Researcher: What is the target, and where does the binder sit?

Modeller: It is an organic solvent tolerance-like N-terminal domain-containing protein from unclassified Betaproteobacteria. The site combines leucines with arginines and exposed loop backbone. All structures and binding effects here are inferred by computation, not measured.

Researcher: The target sequence is: MNRLSAILAACITTGSLTGPARADLLSAKGDVFAILAGELFVGEAEGHLDGSGTLAIHSQKTPTLTCTGKFTSSAEAGGKGQLSCSNGNSATFQFKRLTLRRGYGTGTLTRGTMSFTYGLSADEAPRYLKLPKNKQLKRDGSGLQLVASG

The starting 74-residue minibinder is: MTERENAIEDIKMKAEVVRKLKTYLEKNPGEDNSDIIKILQRFKRSLKRSLEYYFYKYGYDNPEIQYYYHYFFN

This is the structural model for those sequences.
Amino acid sequence: MNRLSAILAACITTGSLTGPARADLLSAKGDVFAILAGELFVGEAEGHLDGSGTLAIHSQKTPTLTCTGKFTSSAEAGGKGQLSCSNGNSATFQFKRLTLRRGYGTGTLTRGTMSFTYGLSADEAPRYLKLPKNKQLKRDGSGLQLVASG
Amino acid sequence: MTERENAIEDIKMKAEVVRKLKTYLEKNPGEDNSDIIKILQRFKRSLKRSLEYYFYKYGYDNPEIQYYYHYFFN
């Protein structure tokens, strides 16, 4: 049976493997919602148990506008990092944990400010995001949309 | 989530990390695991601090939280 063979193979691959299995043990991914200079960005962060991590986000309105970054953190608190965007904008940021894998932060861009969440759902994230004037967040399935108020 | 619920979830997540790392070490004794051991010790300290904070702020009435403390530190 294909399902039985797949189950046995999965058990073997989780048992004693080095390399990729070790890396999966040491890392976790989480969704990012961010407001950068008044624009909604979405994407993903990947954190490692040693406190290092990366993130990749893109503008929801202009998906070719992308930002990538690196951060360091502790198990107890949050951390700090930096972000570089395809349009030349850059940021430094800091963040705080709500739990081990969930939190929020703020930062300073070359022009403007940023606020963001990681590991939070579309229902949870808006309370930690600083929106531009006359804008609100609306639910869009499992995601968010930044729309005009009114 | 309330602050209390976040504290409980944080303890559970850290406990799961500690458990997974301990299991990995048990299943892989012949490898150089010095990095895993350092990470394990860091998370055990963090877990202990989170448990102590929980007891300080919320008391000792939650049997699951008491279980985590005794399981990992006794």

What happens with phenylalanine in place of Asn6 and glutamate in place of Lys22 on the binder?

Modeller: Predicted affinity is about the same, so the start remains the working design. In helix 1, Phe6 trades a hydrogen bond to target Arg102 for packing against target Leu98, perhaps an even exchange. Neither residue at binder position 22 makes steady contact.

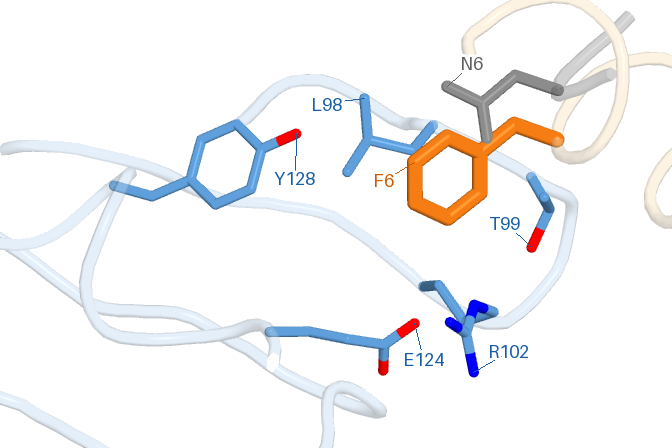
Phenylalanine (orange) in place of Asn6 (gray), with target Leu98, Thr99 and Arg102 (blue). Dashes in these pictures mark polar contacts in a single prediction; a bond that most other predictions lack is treated as absent in the text.

Researcher: And glutamine in place of Leu21, with aspartate in place of Phe43?

Modeller: Predicted affinity falls sharply. In the working design, Leu21 rests against target Leu25 and Leu49, while Phe43, in helix 2, meets target Leu49, Ala75 and Leu100. The variant cannot be placed reliably; polar groups probably suit this greasy patch poorly.

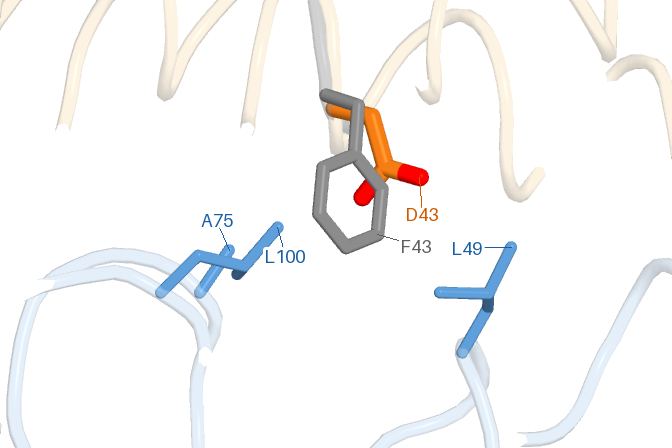
Aspartate in place of Phe43, overlaid on the earlier pose, with target Leu49, Ala75 and Leu100.

Researcher: What about leucine in place of Glu9 and lysine in place of Arg45?

Modeller: Predicted affinity is much higher, and this becomes the working design. Leu9 gives up a salt bridge to target Arg102 but still lies against it and Thr99, possibly covering their nonpolar atoms better. Binder position 45 loses a glancing contact with target Glu76. Neither mutation can be credited alone.

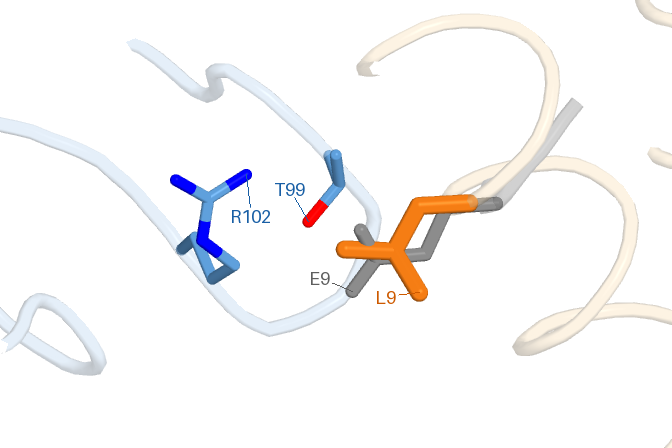
Leucine in place of Glu9, with target Thr99 and Arg102.

Researcher: Phenylalanine in place of Lys20, and threonine in place of Phe43?

Modeller: Predicted affinity is far lower. Lys20 only grazes target Leu25, whereas Phe43 covers target Leu49 and Leu100. No dependable pose emerges, but losing that ring is a plausible cause.

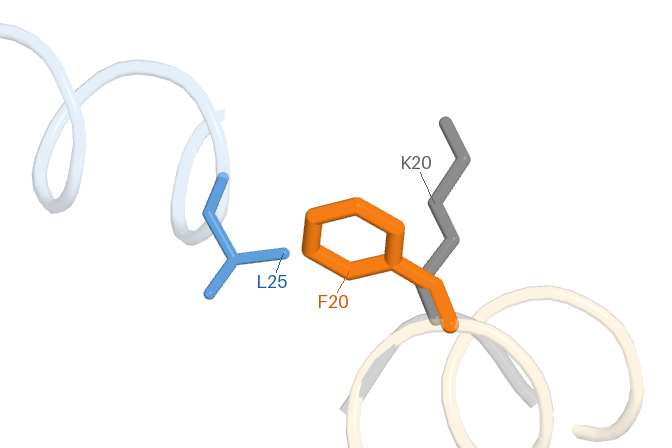
Phenylalanine in place of Lys20, overlaid on the earlier pose, with target Leu25.

Researcher: How about phenylalanine in place of Met13 and tryptophan in place of Asp35?

Modeller: Predicted affinity falls steeply. Met13 lies along target Leu100, Arg101 and Arg102, and Asp35 forms a salt bridge with target Arg22. The new placement is uncertain; the rings may crowd the interface, and tryptophan cannot supply the charge.

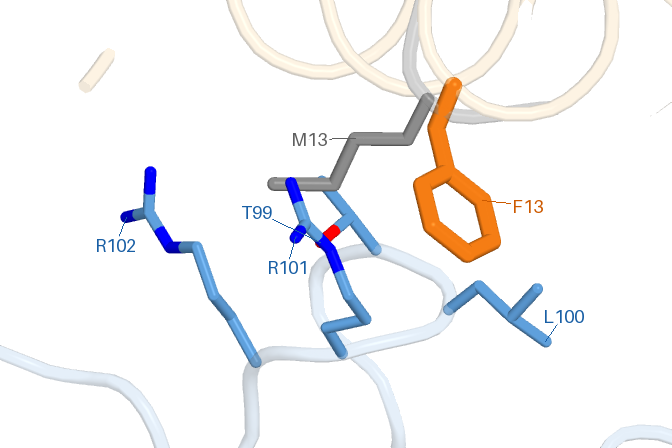
Phenylalanine in place of Met13, with target Thr99 through Arg102.

Researcher: Valine in place of Asp10, with glutamate in place of Asp35?

Modeller: That design has much lower predicted affinity, and no trustworthy pose. Asp10 hydrogen-bonds to the backbone of target Leu100, which valine's side chain cannot do. Glu35 keeps the charge that pairs with target Arg22, though its extra length could also matter.

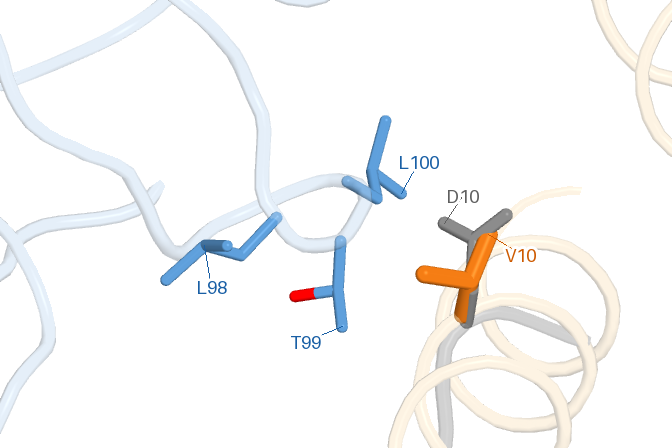
Valine in place of Asp10, overlaid on the earlier pose, with target Leu98, Thr99 and Leu100.

Researcher: And tyrosine in place of Leu9, with leucine in place of Met13?

Modeller: Predicted affinity falls a long way. Together, Leu9 and Met13 cover the target from Thr99 to Arg102. A larger ring and a branched chain may fit poorly there, but the modelled complex is too uncertain to tell.

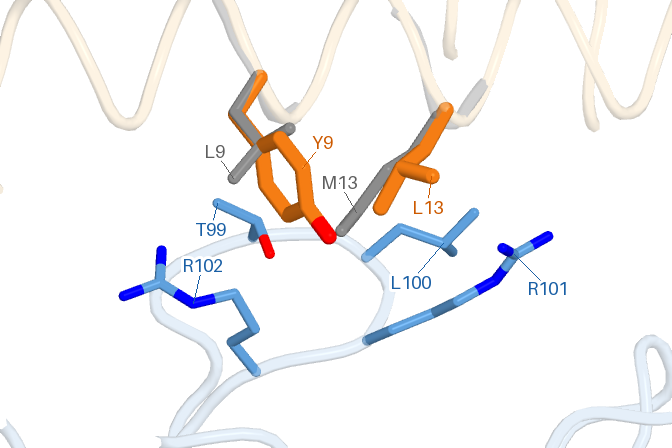
Tyrosine in place of Leu9 and leucine in place of Met13, overlaid on the earlier pose, with target Thr99 through Arg102.

Researcher: What of valine in place of Ile36 and serine in place of Ile39?

Modeller: Predicted affinity is lower. These helix 2 isoleucines press against target Arg22 and Leu49 respectively, and the shorter replacements hardly reach. Binder Met13 also loses contact with target Arg101 and Arg102. New contacts elsewhere apparently fail to compensate.

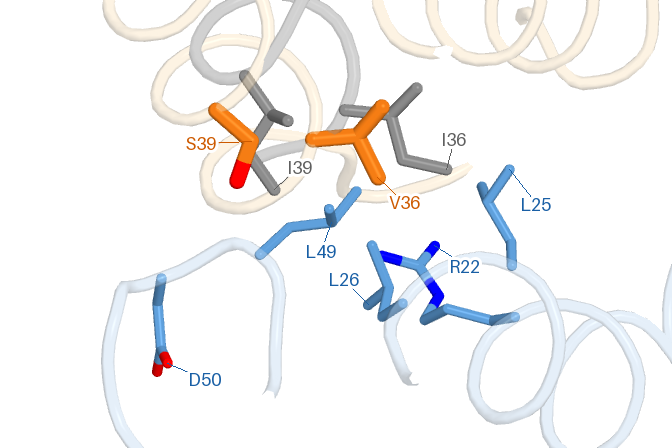
Valine in place of Ile36 and serine in place of Ile39, with target Arg22, Leu26 and Leu49.

Researcher: Glutamine in place of Val17, and isoleucine in place of Arg49?

Modeller: Predicted affinity hardly moves, so neither is kept. Gln17 still meets target Leu49 and adds a hydrogen bond to target Arg101. That may offset two losses: binder Arg49's salt bridge with target Glu76, and binder Leu21's contact with target Leu49.

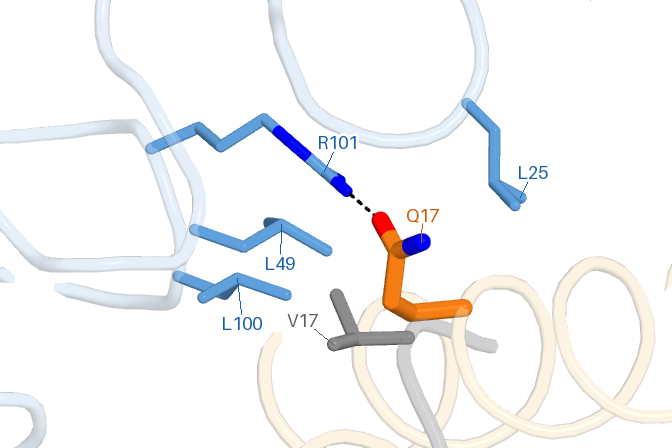
Glutamine in place of Val17, with target Leu25, Leu49, Leu100 and Arg101.

Researcher: What about leucine in place of Val17 and tyrosine in place of Leu21?

Modeller: Predicted affinity is much lower. Both original residues sit against target Leu49, with Leu21 also reaching target Leu25. Enlarging both may overfill the space, though there is no reliable pose to confirm it.

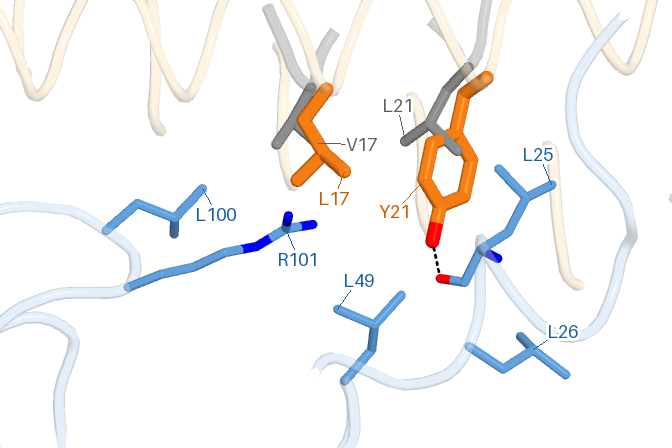
Leucine in place of Val17 and tyrosine in place of Leu21, with target Leu25, Leu26 and Leu49.

Researcher: Glutamate in place of Met13, with tyrosine in place of Phe43?

Modeller: Predicted affinity rises greatly, and both mutations enter the working design. Where methionine offers only packing, Glu13 adds hydrogen bonds to target Thr99 and the backbone of Leu100 and Arg101. A carboxylate is a natural partner for backbone NH groups. Tyr43 keeps the ring's contacts and hydrogen-bonds to the backbone of target Leu49.

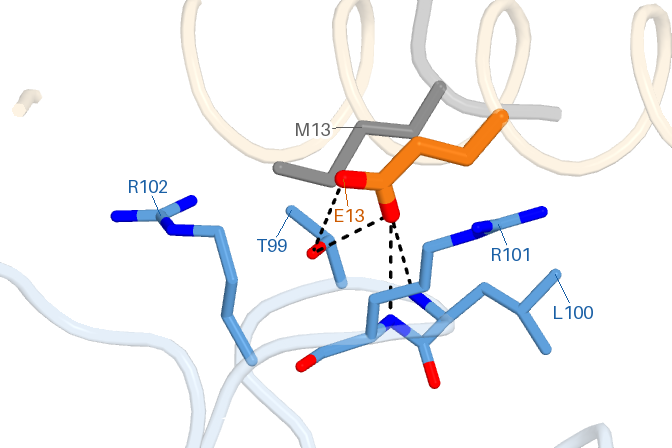
Glutamate in place of Met13, with target Thr99 through Arg102.

Researcher: And glutamine in place of Asp10, with aspartate in place of Glu13?

Modeller: Predicted affinity falls heavily. Gln10 preserves the bond to target Leu100's backbone. Asp13 still bonds to target Thr99 but loses the backbone bonds, suggesting it is too short. Packing by binder Asn6 and Leu9 also recedes.

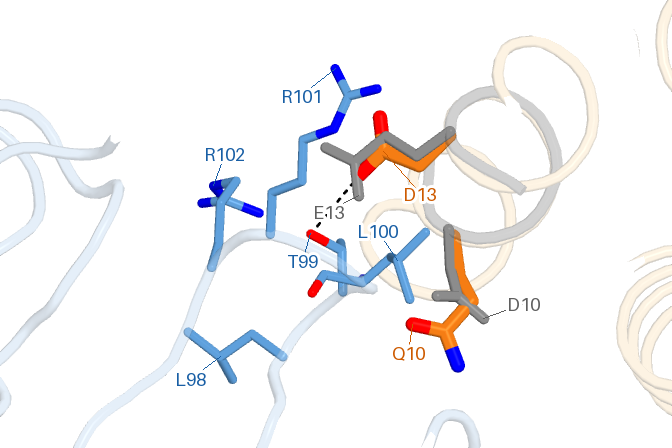
Glutamine in place of Asp10 and aspartate in place of Glu13, with target Leu98 through Arg102.

Researcher: How about glutamate in place of Lys27 and phenylalanine in place of Tyr43?

Modeller: Predicted affinity holds level, and the working design stays. Binder position 27 has no lasting contact either way. Phe43 loses the hydrogen bond but nestles against target Leu49, Ala75 and Leu100. The hydroxyl thus seems dispensable, pointing to Glu13 as the main source of the earlier gain.

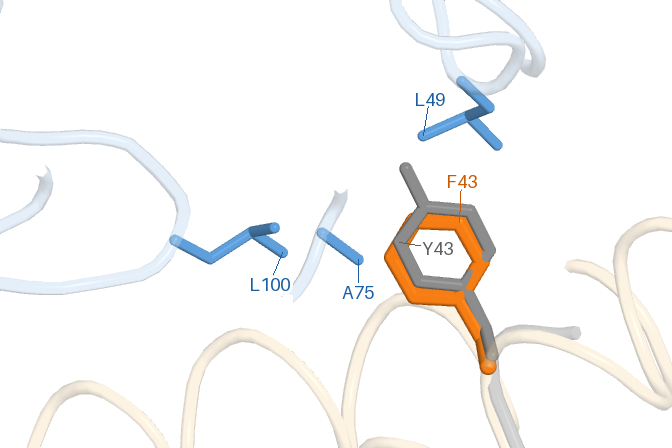
Phenylalanine in place of Tyr43, with target Leu49, Ala75 and Leu100.

Researcher: Phenylalanine in place of Tyr24, and valine in place of Asn28?

Modeller: There is little change in predicted affinity, and neither is adopted. Phe24 loses its hydrogen bond and packing with target Arg22, keeps target Leu25 and picks up target Leu17, which may compensate. Val28, in a binder loop, merely brushes that same Leu17.

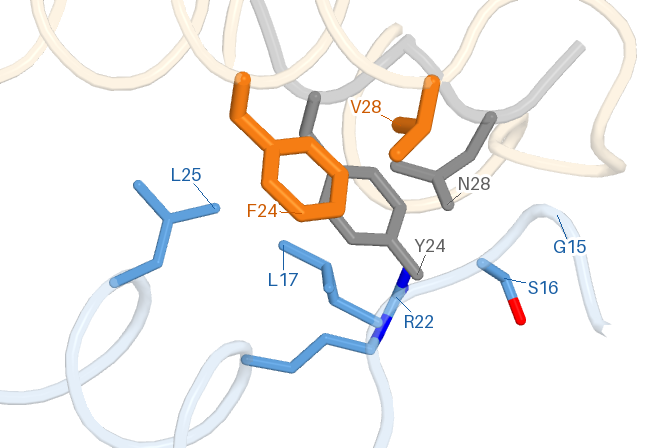
Phenylalanine in place of Tyr24 and valine in place of Asn28, with target Leu17, Arg22 and Leu25.

Researcher: What of tryptophan in place of Tyr24 and leucine in place of Ile36?

Modeller: Predicted affinity is similar, leaving the working design unchanged. Trp24 drops the hydrogen bond to target Arg22 but adds target Ala21 to its contacts, and Leu36 extends to target Leu26. This region appears to accept several nonpolar shapes.

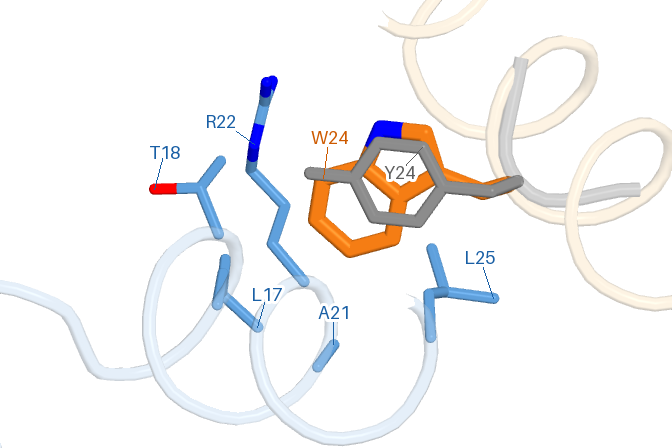
Tryptophan in place of Tyr24, with target Ala21, Arg22 and Leu25.

Researcher: Aspartate in place of Met1, with lysine in place of Ser46?

Modeller: Predicted affinity stays about level, so neither carries forward. Binder Met1 only skims target Arg102, Glu124 and Arg127, while Ser46 hydrogen-bonds to target Glu76. Neither replacement holds a contact, suggesting these interactions contribute little.

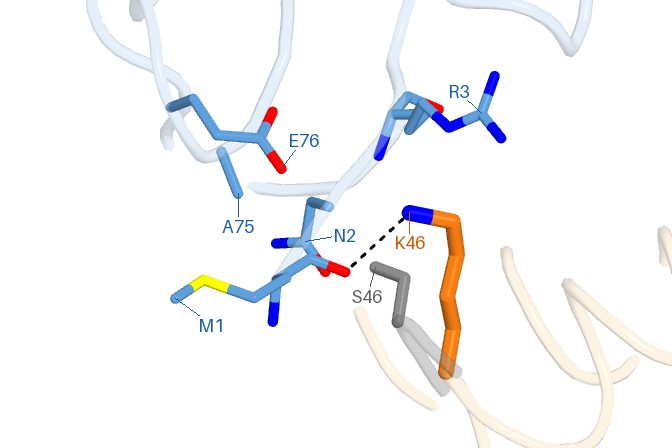
Lysine in place of Ser46, with target Ala75 and Glu76.

Researcher: And aspartate in place of Asn6, with lysine in place of Ile39?

Modeller: Predicted affinity is far lower. The contacts do not readily explain it: Asp6 turns a hydrogen bond with target Arg102 into a salt bridge, and Lys39 still meets target Leu49. Placing a charge against that leucine may be costly, and binder Lys20 now approaches the like-charged target Arg101.

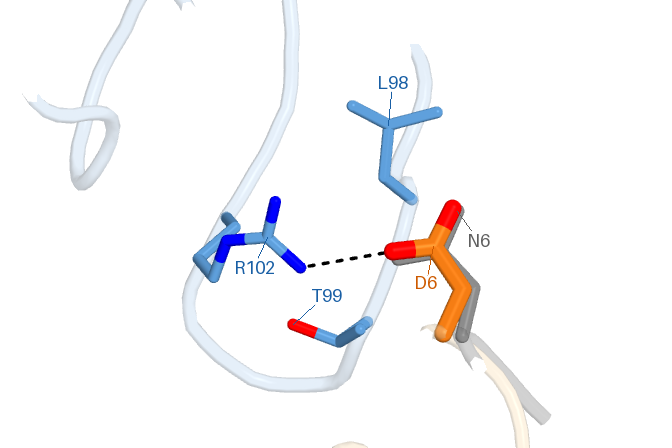
Aspartate in place of Asn6, with target Leu98, Thr99 and Arg102.

Researcher: Which design is best overall?

Modeller: The one carrying Leu9, Glu13, Tyr43 and Lys45, with a confidently modelled interface and much higher predicted affinity than the start: MTERENAILDIKEKAEVVRKLKTYLEKNPGEDNSDIIKILQRYKKSLKRSLEYYFYKYGYDNPEIQYYYHYFFN

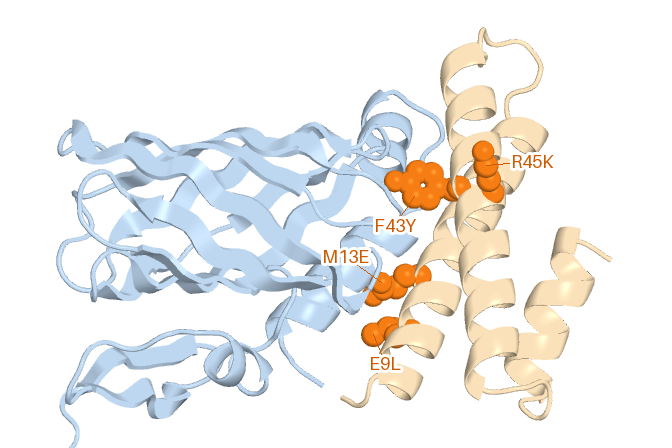
The final complex, with the target pale blue, the binder pale orange and side chains that differ from the start as orange spheres.

Researcher: So what does this target want from a binder?

Modeller: Along target Thr99 to Arg102, the predictions favor glutamate at binder position 13, long enough to reach the backbone, with a hydrogen-bond acceptor at 10 and leucine at 9. Against target Leu25, Leu49 and Leu100, they favor binder Leu21, Ile39 and either phenylalanine or tyrosine at 43, with valine or glutamine at 17. Binder Asp35 seems worth keeping opposite target Arg22, while position 24 accepts different aromatics and contacts with target Glu76 look optional.

They disfavor shortening Glu13, putting small polar or charged groups at binder positions 39 and 43, and bulky rings at 9, 13 or 21. Because the mutations come in pairs, these single-position preferences remain inferences.